# Eighteen-odd helical turns against a thioredoxin fold: a round-by-round look at minibinder mutationsThe target is a thioredoxin domain-containing protein from Gamasina, and the binder is a 63-residue minibinder.

Target sequence: MPMFRTCFFSAISAFRRSVNAPTPLNSYRNVSVTAWRADMFTIQDENDFKEKVLKSDKPVVVNFKATWCGPCKLLTPRLEKIMDSRNSSMHFAKVDIDDNAELAMEFSIDAVPAILTFKGGKLVDKVIGSKDDDQLIALVDKLK

Starting design, the first reference: DPDDDRAYNRAKFLFRIFLRSGRSMEEFEDFFESLARKFGLKRSRRFRRLYREFREEFERRRQ

Predicted structure:
Amino acid sequence: MPMFRTCFFSAISAFRRSVNAPTPLNSYRNVSVTAWRADMFTIQDENDFKEKVLKSDKPVVVNFKATWCGPCKLLTPRLEKIMDSRNSSMHFAKVDIDDNAELAMEFSIDAVPAILTFKGGKLVDKVIGSKDDDQLIALVDKLK
Amino acid sequence: DPDDDRAYNRAKFLFRIFLRSGRSMEEFEDFFESLARKFGLKRSRRFRRLYREFREEFERRRQ
């Protein structure tokens, strides 16, 4: 093996440094990627809902769910995938009703899963139960 | 205790949602465990009565 493979190995090392170098700054500057992923958030309480949903400048899709709810475990990942491709124009909020019974009362959530959509701080749609991907896409794209 | 009463009222509200959403006894046990943990319900005669009442109602409604 000629010593010229050392030059190739050096190029790989430089490539690794480039990948590693973005880590501190990219983690800090990962705001655009993390902000697109951070536009998917879990609501902590009623005030958090007001700030992140009702006062949002972007439409917000809100998924009411619970950890014990089997259908919720199937719906939430599918909705996350649909919202991921739209994260530059709208937000996705998750609400666990066991942590936020008061929000469930306020919006008359009588079953989970449920999906509420908001635009300009106003409720647009409220849908109870599981939906297929076409129904979810139609629901979300109505906010555009 | 007003705080205890508030926790039990929230539990009853969430149980109504569970009745419309839950399908299995396994889901019921998960529901009640989560509820007791998150609301800090103390082990008591009241707690055991709540469990019994919820379980009986859920079993009555199962189809």
């Amino acid at each position: 093996m000629p010593m010229f493979r050392t030059c190739f190995f050096s190029a790989i090392s430089a490539f690794r440094r480039s990948v590693n170098a973005p880590t501190p700054l990219n983690s800090y500057r990962n705001v655009s990627v993390t902000a697109w992923r951070a536009d998917m958030f879990t609501i902590q309480d009623e005030n958090d809902f007001k700030e992140k949903v009702l006062k949002s400048d972007k439409p917000v899709v809100v998924n009411f769910k619970a950890t014990w709810c089997g259908p919720c475990k199937l719906l939430t990942p599918r909705l996350e995938k649909i919202m991921d491709s739209r994260n530059s124009s709208m937000h996705f909020a998750k609400v666990d009703i066991d942590d936020n019974a008061e929000l469930a009362m306020e919006f008359s959530i009588d079953a989970v899963p449920a999906i509420l959509t908001f635009k300009g701080g106003k409720l647009v749609d409220k849908v109870i139960g599981s939906k297929d991907d076409d129904q979810l896409i139609a629901l979300v794209d109505k906010l555009k | 205790d007003p705080d205890d009463d508030r926790a039990y009222n929230r539990a009853k509200f969430l149980f109504r949602i569970f009745l419309r959403s839950g399908r299995s006894m396994e889901e019921f046990e998960d529901f009640f465990e989560s509820l007791a943990r998150k609301f800090g319900l103390k082990r008591s005669r009241r707690f055991r009565r709540l469990y019994r009442e919820f379980r009986e109602e859920f079993e009555r409604r199962r189809q």

Every structure and every outcome here is computed from a modelled interface, and none has been measured.

## Round 1: F18V + E27V

So, the F18V + E27V variant versus the reference: the variant is predicted to bind far more weakly. In the reference, F18 on helix 1 lies against the target's W68, and E27 on helix 2 hydrogen-bonds to the backbone of the target's G70. The model settles on no trustworthy pose for the variant, so its new contacts can't be read. Valine has neither an aromatic ring for W68 nor a polar group for G70, which probably hurts, but the pair doesn't say which loss matters more. The reference stays as it was.

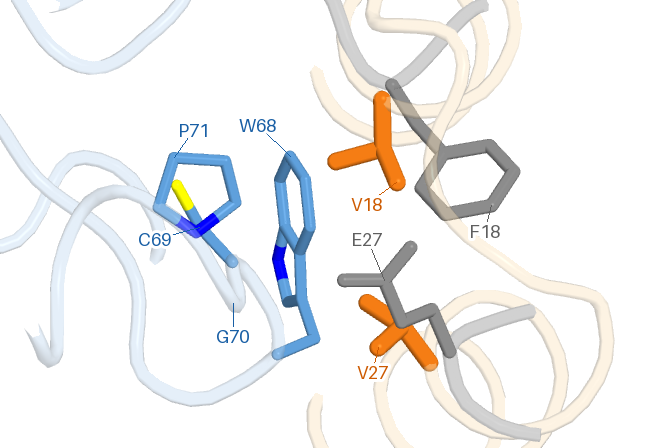
F18V and E27V laid onto the earlier design's pose, with old side chains in gray, new ones in orange and the target's W68, C69, G70 and P71 in blue. These views use one predicted model apiece and draw its polar contacts as dashes; the text counts only contacts that most of the models share.

## Round 2: R20K + F31N

Predicted affinity after R20K + F31N stands below that of the reference. R20, on helix 1, hydrogen-bonds to the backbone of the target's D110. K20 keeps that bond and adds a salt bridge to D110. On helix 2, F31 rests on the target's W68, while N31 hardly reaches it. S21 also loses its hydrogen bond to the backbone of V112. The likelier weak point is N31, since a small polar side chain is a poor partner for a tryptophan, though the two mutations weren't separated. Neither is kept.

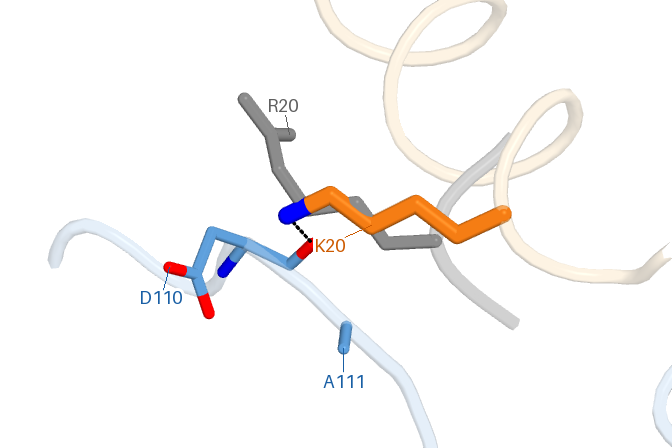
R20K beside the target's D110 and A111.

## Round 3: F18W + G22V

As a variant of the reference, F18W + G22V is predicted to be a far weaker binder of the target. W18 still sits against the target's W68, so aromatic contact survives on helix 1. G22, in the loop after that helix, has only a marginal contact with W68, and V22 has none that lasts. The visible damage is next door: S21 loses its contacts with W68 and V112, including the hydrogen bond to the V112 backbone. The added bulk at 18 and 22 may be what disturbs S21, but the pair can't say which residue is responsible. The reference is unchanged.

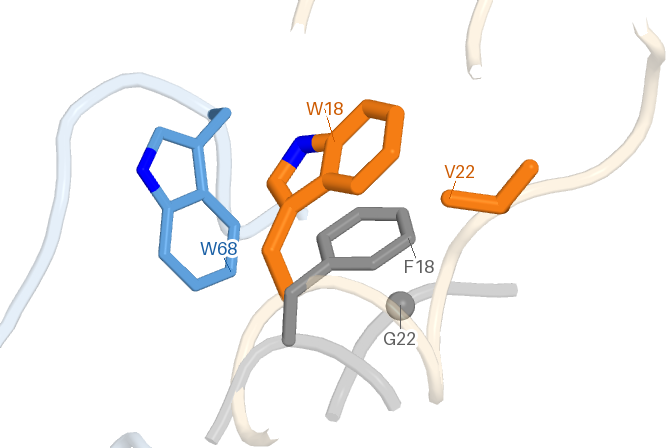
F18W and G22V, drawn with the target's W68.

## Round 4: R10H + F13Y

For binding to the target, R10H + F13Y is predicted to be inconsequential. Both residues are on helix 1. R10 forms a salt bridge with the target's E102; H10 instead lies against A101, E102 and M105. F13 covers A104 and M105, and Y13 keeps that contact while its hydroxyl brings hydrogen bonding to the target's backbone in the same area. Meanwhile K38 loses its salt bridge with D96. Gains and losses may roughly cancel. With no predicted advantage, the pair isn't carried forward.

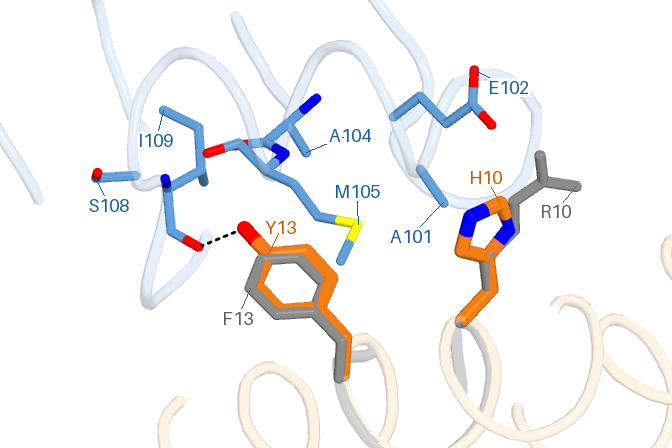
R10H and F13Y with the old binder laid onto the new pose, beside the target's A101, E102, A104, M105, S108 and I109.

## Round 5: R20A + D30E

Should R20A + D30E be made, recognition of the target is predicted to improve. On helix 1, A20 gives up the arginine's hydrogen bond to the D110 backbone and keeps only slight contact with D110 and A111. On helix 2, E30 rests on the target's W68 just as D30 did, with the same charge and a slightly longer side chain. The listed contacts don't explain the gain, since they show a loss at 20 and no change at 30. Both mutations are carried forward, and the new reference has A20 and E30.

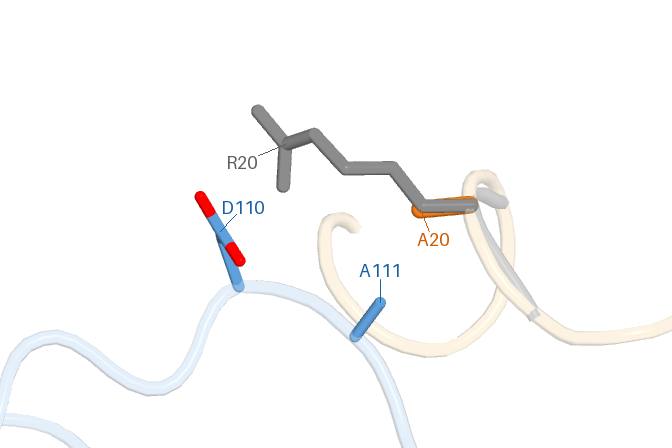
R20A beside the target's D110 and A111.

## Round 6: R10I + F18P

With R10I + F18P, the binder likely ranks far below the reference. R10 offers the target's E102 a positive charge and also touches A101 and M105; isoleucine can't form that salt bridge. F18 provides the aromatic face against W68, and proline removes it. No reliable pose emerges for the variant. Proline also tends to disrupt a helix when placed inside one, so F18P is a plausible main cause, though R10I came with it. The reference keeps R10 and F18.

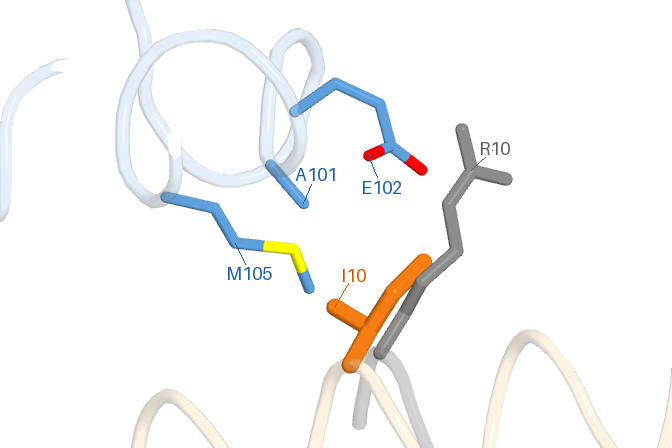
R10I laid onto the earlier design's pose, with the target's A101, E102 and M105.

## Round 7: L14F + K38V

So, the L14F + K38V variant versus the reference: the variant is predicted to bind far more weakly. L14, on helix 1, nestles against the target's I97 and A101, and F14 keeps both and adds A104. K38, on helix 2, pairs its positive charge with the target's D96 and D99. V38 retains only a contact with D98. Losing the one charge that answers this acidic patch is a reasonable explanation, but the larger ring at 14 may contribute. Neither mutation is kept.

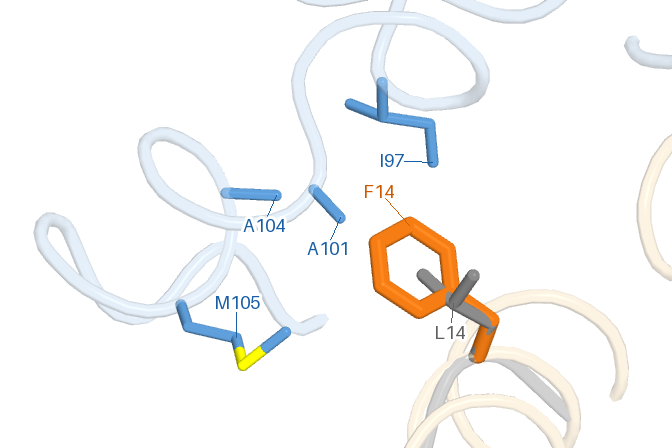
L14F with the old binder laid onto the new pose, beside the target's I97, A101, A104 and M105.

## Round 8: R10K + S34T

Predicted affinity after R10K + S34T stands above that of the reference. K10 keeps the salt bridge with the target's E102 and the contact with A101, but lets go of M105. On helix 2, S34 hydrogen-bonds to the target's D98, whereas T34 simply lies against it. A20 picks up a contact with A111, and K38 loses its salt bridge with D96. This mixed list doesn't account for the gain; it shows only that the positive charge at 10 is preserved. Both mutations are adopted, so the reference now has K10 and T34 alongside A20 and E30.

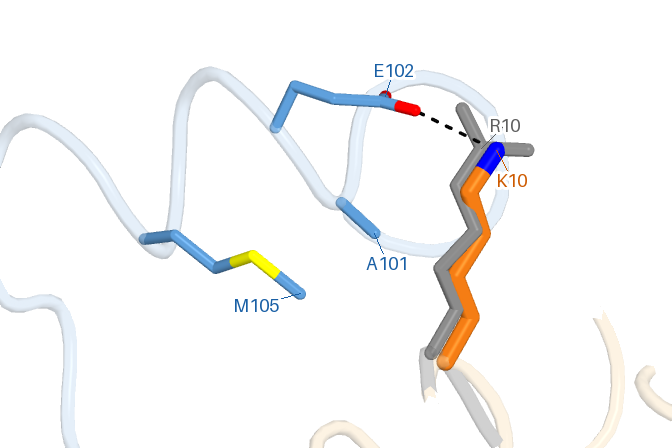
R10K beside the target's A101, E102 and M105.

## Round 9: F18N + E30K

As a variant of the reference, F18N + E30K is predicted to be a weaker binder of the target. N18 still touches the target's W68, but without an aromatic ring. E30 also rests on W68, and K30 finds no lasting contact at all. The whole pose shifts: R6 gains a salt bridge with E102, while I17 and S21 lose contacts with V112. The weaker cover over W68 probably matters, but the shift makes it hard to assign blame to either mutation. The reference stands.

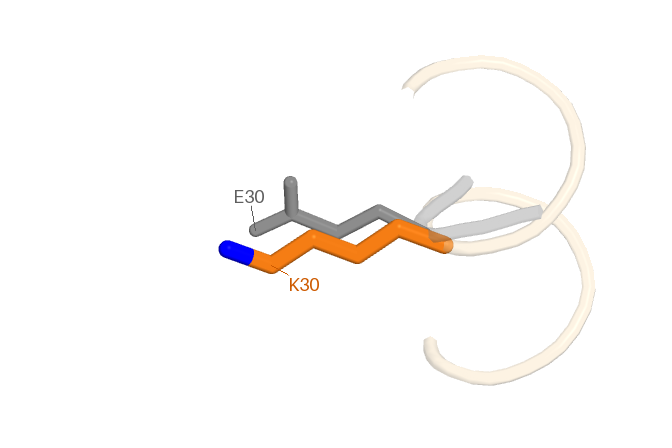
E30K with the old binder laid onto the new pose, where no target residue is close enough to be drawn.

## Round 10: F18K + F31M

For binding to the target, F18K + F31M is predicted to be harmful, and by a large margin. K18 stays against the target's W68 and gains a salt bridge with D98. M31 loses the W68 contact that F31 makes from helix 2. The hydrogen bond from S21 to the V112 backbone goes too. The new salt bridge evidently doesn't make up for replacing two aromatic side chains near W68, although the pair leaves their shares unknown. Both phenylalanines remain in the reference.

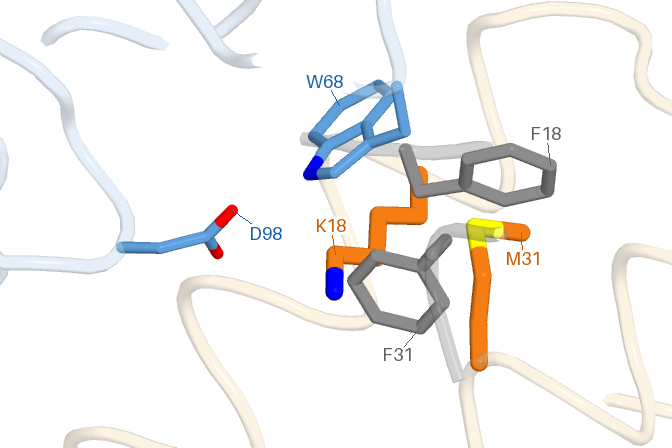
F18K and F31M, drawn with the target's W68 and D98.

## Round 11: L14A + E30W

Should L14A + E30W be made, recognition of the target is predicted to deteriorate sharply. A14 is too short to keep L14's contacts with the target's I97 and A101, and only grazes D98. W30 still lies against W68, and K38 gains a salt bridge with D96. The lost hydrophobic bulk at 14 is the clearest deficit, so it is the likelier cause, but a bulky, uncharged W30 in place of glutamate can't be cleared. Neither mutation is taken up.

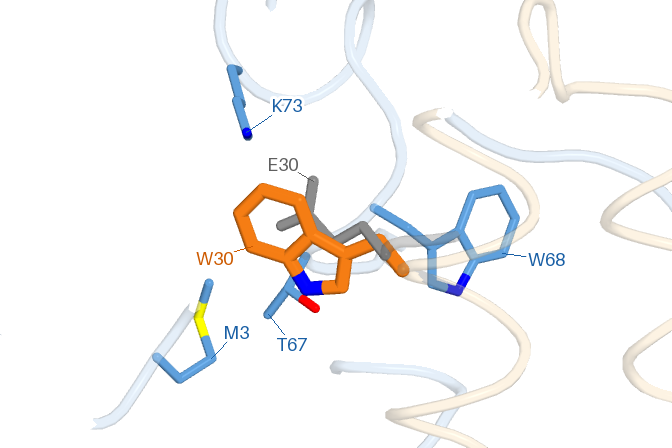
E30W beside the target's M3, T67, W68 and K73.

## Round 12: L14M + A20G

With L14M + A20G, the binder likely ranks far below the reference. Both positions are on helix 1, where L14 covers the target's I97 and A101 and A20 touches A111. The variant yields no dependable pose, so there are no new contacts to compare. Glycine makes a helix more flexible and leaves A111 without a side-chain partner, which may be part of the problem; methionine's share is unknown. The reference keeps L14 and A20.

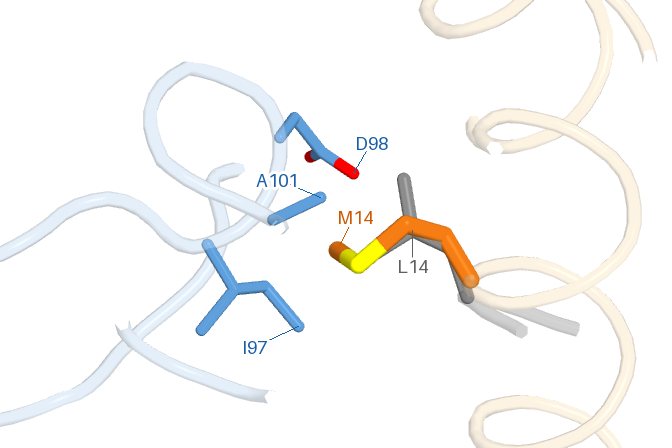
L14M laid onto the earlier design's pose, with the target's I97, D98 and A101.

## Round 13: A20R + F39Y

So, the A20R + F39Y variant versus the reference: the variant is predicted to bind more weakly. R20 restores the starting design's hydrogen bond to the target's D110 backbone. On helix 2, F39 has a marginal contact with D98, and Y39 adds an equally slight one with A101. Against that, S21 loses its hydrogen bond to the V112 backbone and I17 loses V112. The larger arginine may disturb these neighbors, though F39Y changed at the same time. Position 20 stays alanine.

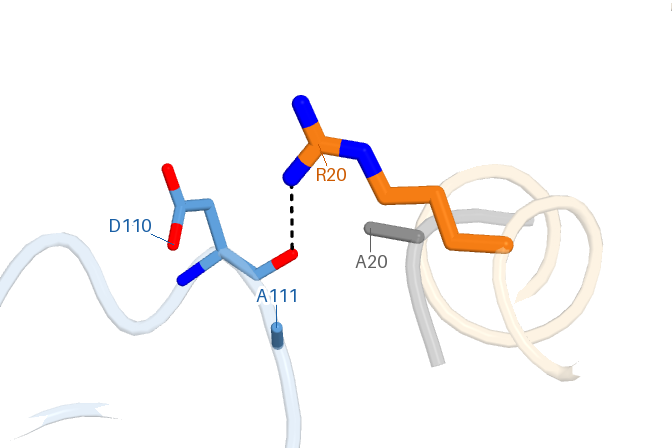
A20R beside the target's D110 and A111.

## Round 14: N9F + R62L

Predicted affinity after N9F + R62L stands above that of the reference. N9, on helix 1, has no steady contact with the target, while F9 settles against M105. Position 62, on helix 3, touches nothing on the target before or after. A hydrophobic ring meeting a hydrophobic methionine is a sensible reason for the gain, but an indirect effect of R62L isn't excluded. Both mutations are carried forward, adding F9 and L62 to the reference.

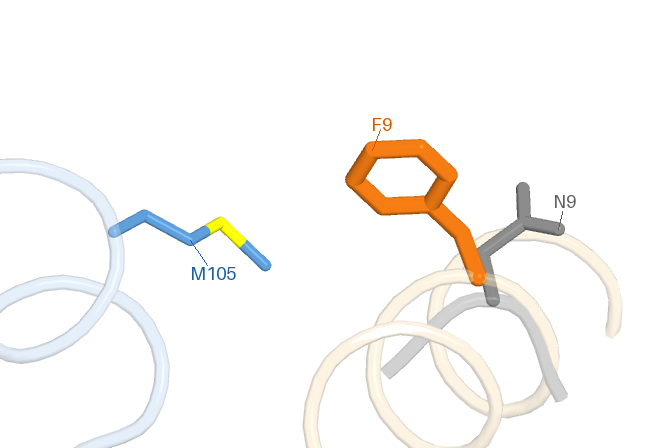
N9F beside the target's M105.

## Round 15: E27N + T34R

As a variant of the reference, E27N + T34R is predicted to be a weaker binder of the target. N27 swaps the hydrogen bond to the G70 backbone for one to the W68 backbone. R34 looks rich in contacts, with salt bridges to the target's D96, D98 and D99 and a hydrogen bond to T67. K38, however, loses its contact with D98. The extra charge pairing doesn't bring a predicted gain, and the contacts don't clearly show why. E27 and T34 stay.

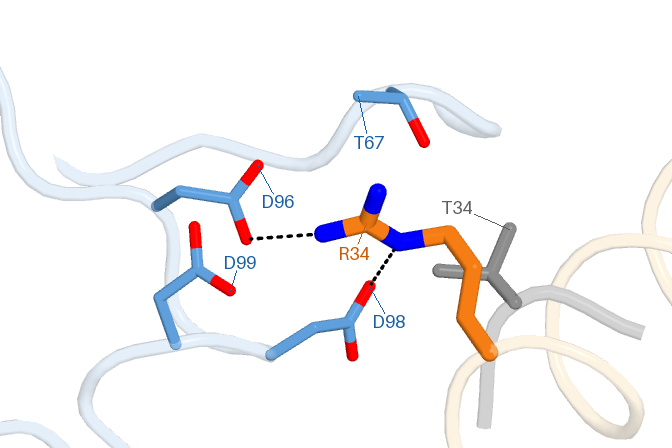
T34R beside the target's T67, D96, D98 and D99.

## Round 16: I17V + R23M

For binding to the target, I17V + R23M is predicted to be inconsequential. I17, on helix 1, reaches the target's I97, I109, D110, A111 and V112, and the slightly smaller V17 gives up only I109. In the loop, R23 has no steady contact, while M23 lies against W68, C69 and P71. Elsewhere, A20 loses A111 and S21 loses W68. The new loop contacts may offset those losses. The pair isn't carried forward.

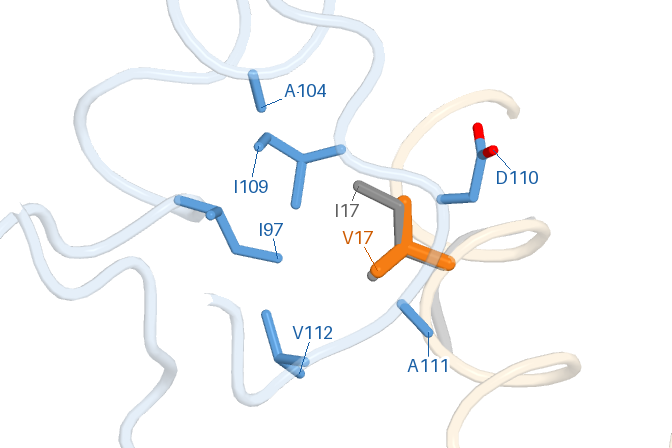
I17V beside the target's I97, A104, I109, D110, A111 and V112.

## Round 17: K10R + F31L

Should K10R + F31L be made, recognition of the target is predicted to deteriorate. R10 keeps the salt bridge with the target's E102, and L31 keeps contact with W68. The losses lie elsewhere on helix 1: F9 comes away from M105, I17 from I109 and A20 from A111. Leucine is hydrophobic but not aromatic, so it may be a poorer match for W68, yet arginine at 10 may also play a part. K10 and F31 remain.

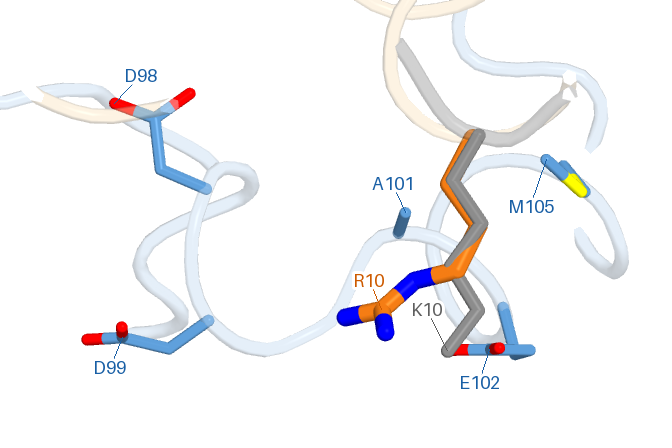
K10R beside the target's D98, D99, A101, E102 and M105.

## Round 18: I17V + E27L

With I17V + E27L, the binder likely ranks far below the reference. V17 again gives up only I109. L27 loses the hydrogen bond to the G70 backbone and makes just a faint contact with W68. Since I17V was part of a predicted-neutral pair in round 16, E27L is the stronger suspect: leucine has no polar group to replace glutamate's. That remains an inference, because E27L wasn't tried alone. The reference is unchanged.

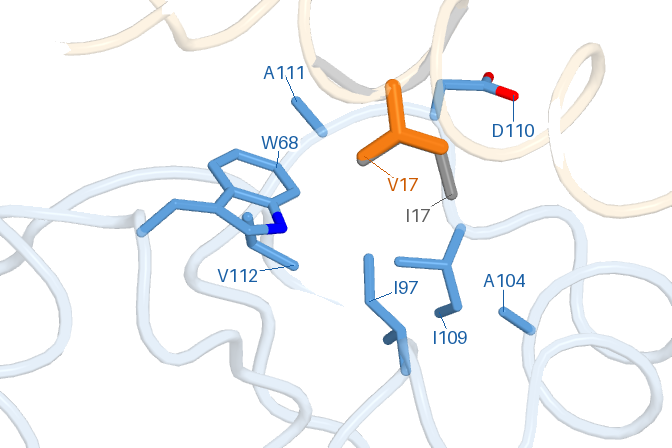
I17V and E27L, drawn with the target's W68, I97, A104, I109, D110, A111 and V112.

## The overall best design

The best design is the reference set in round 14, with N9F, R10K, R20A, D30E, S34T and R62L relative to the start. It is predicted to bind far more strongly than the starting design.

Final sequence: DPDDDRAYFKAKFLFRIFLASGRSMEEFEEFFETLARKFGLKRSRRFRRLYREFREEFERRLQ

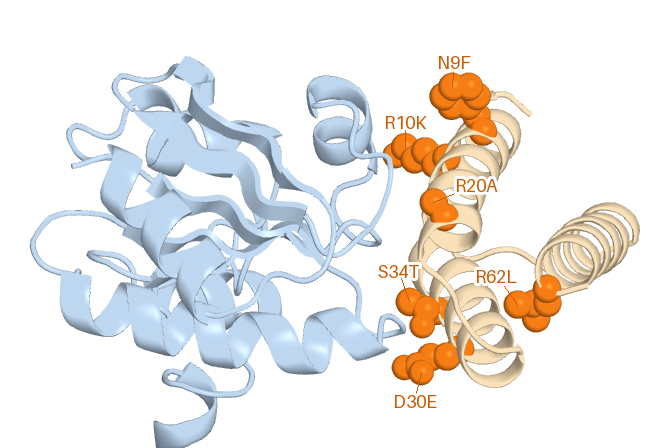
The whole final complex, with the target in pale blue, the binder in pale orange and the side chains that differ from the start as orange spheres.

## What this target wants from a binder

The predictions favor aromatic side chains around the target's W68. F18 and F31 serve there, and every pair that replaced either one scored worse, including F18W, so a ring alone isn't enough. Along the rest of helix 1, they favor leucine at 14, where phenylalanine, alanine and methionine all appeared in much weaker variants. Position 17 wants a branched hydrophobic residue, with valine perhaps tolerable. Phenylalanine at 9 looks useful against M105.

Charge matters at the edges. A positive residue at 10 suits E102, with lysine appearing in the better pairings, although histidine held level in the starting background. K38 answers the acidic D96 and D99, but only valine was tried in its place. Glutamate at 27 is best kept for the G70 backbone, as valine, asparagine and leucine all came with losses. Glutamate also looks preferable at 30.

What to avoid, on these predictions, is proline or a polar replacement at 18, a larger residue or glycine at 20, and the assumption that more salt bridges mean tighter binding: R34 gained several and still came with a loss. Nearly all of this rests on paired mutations, so each single-residue lesson is a lead to test, not a settled rule.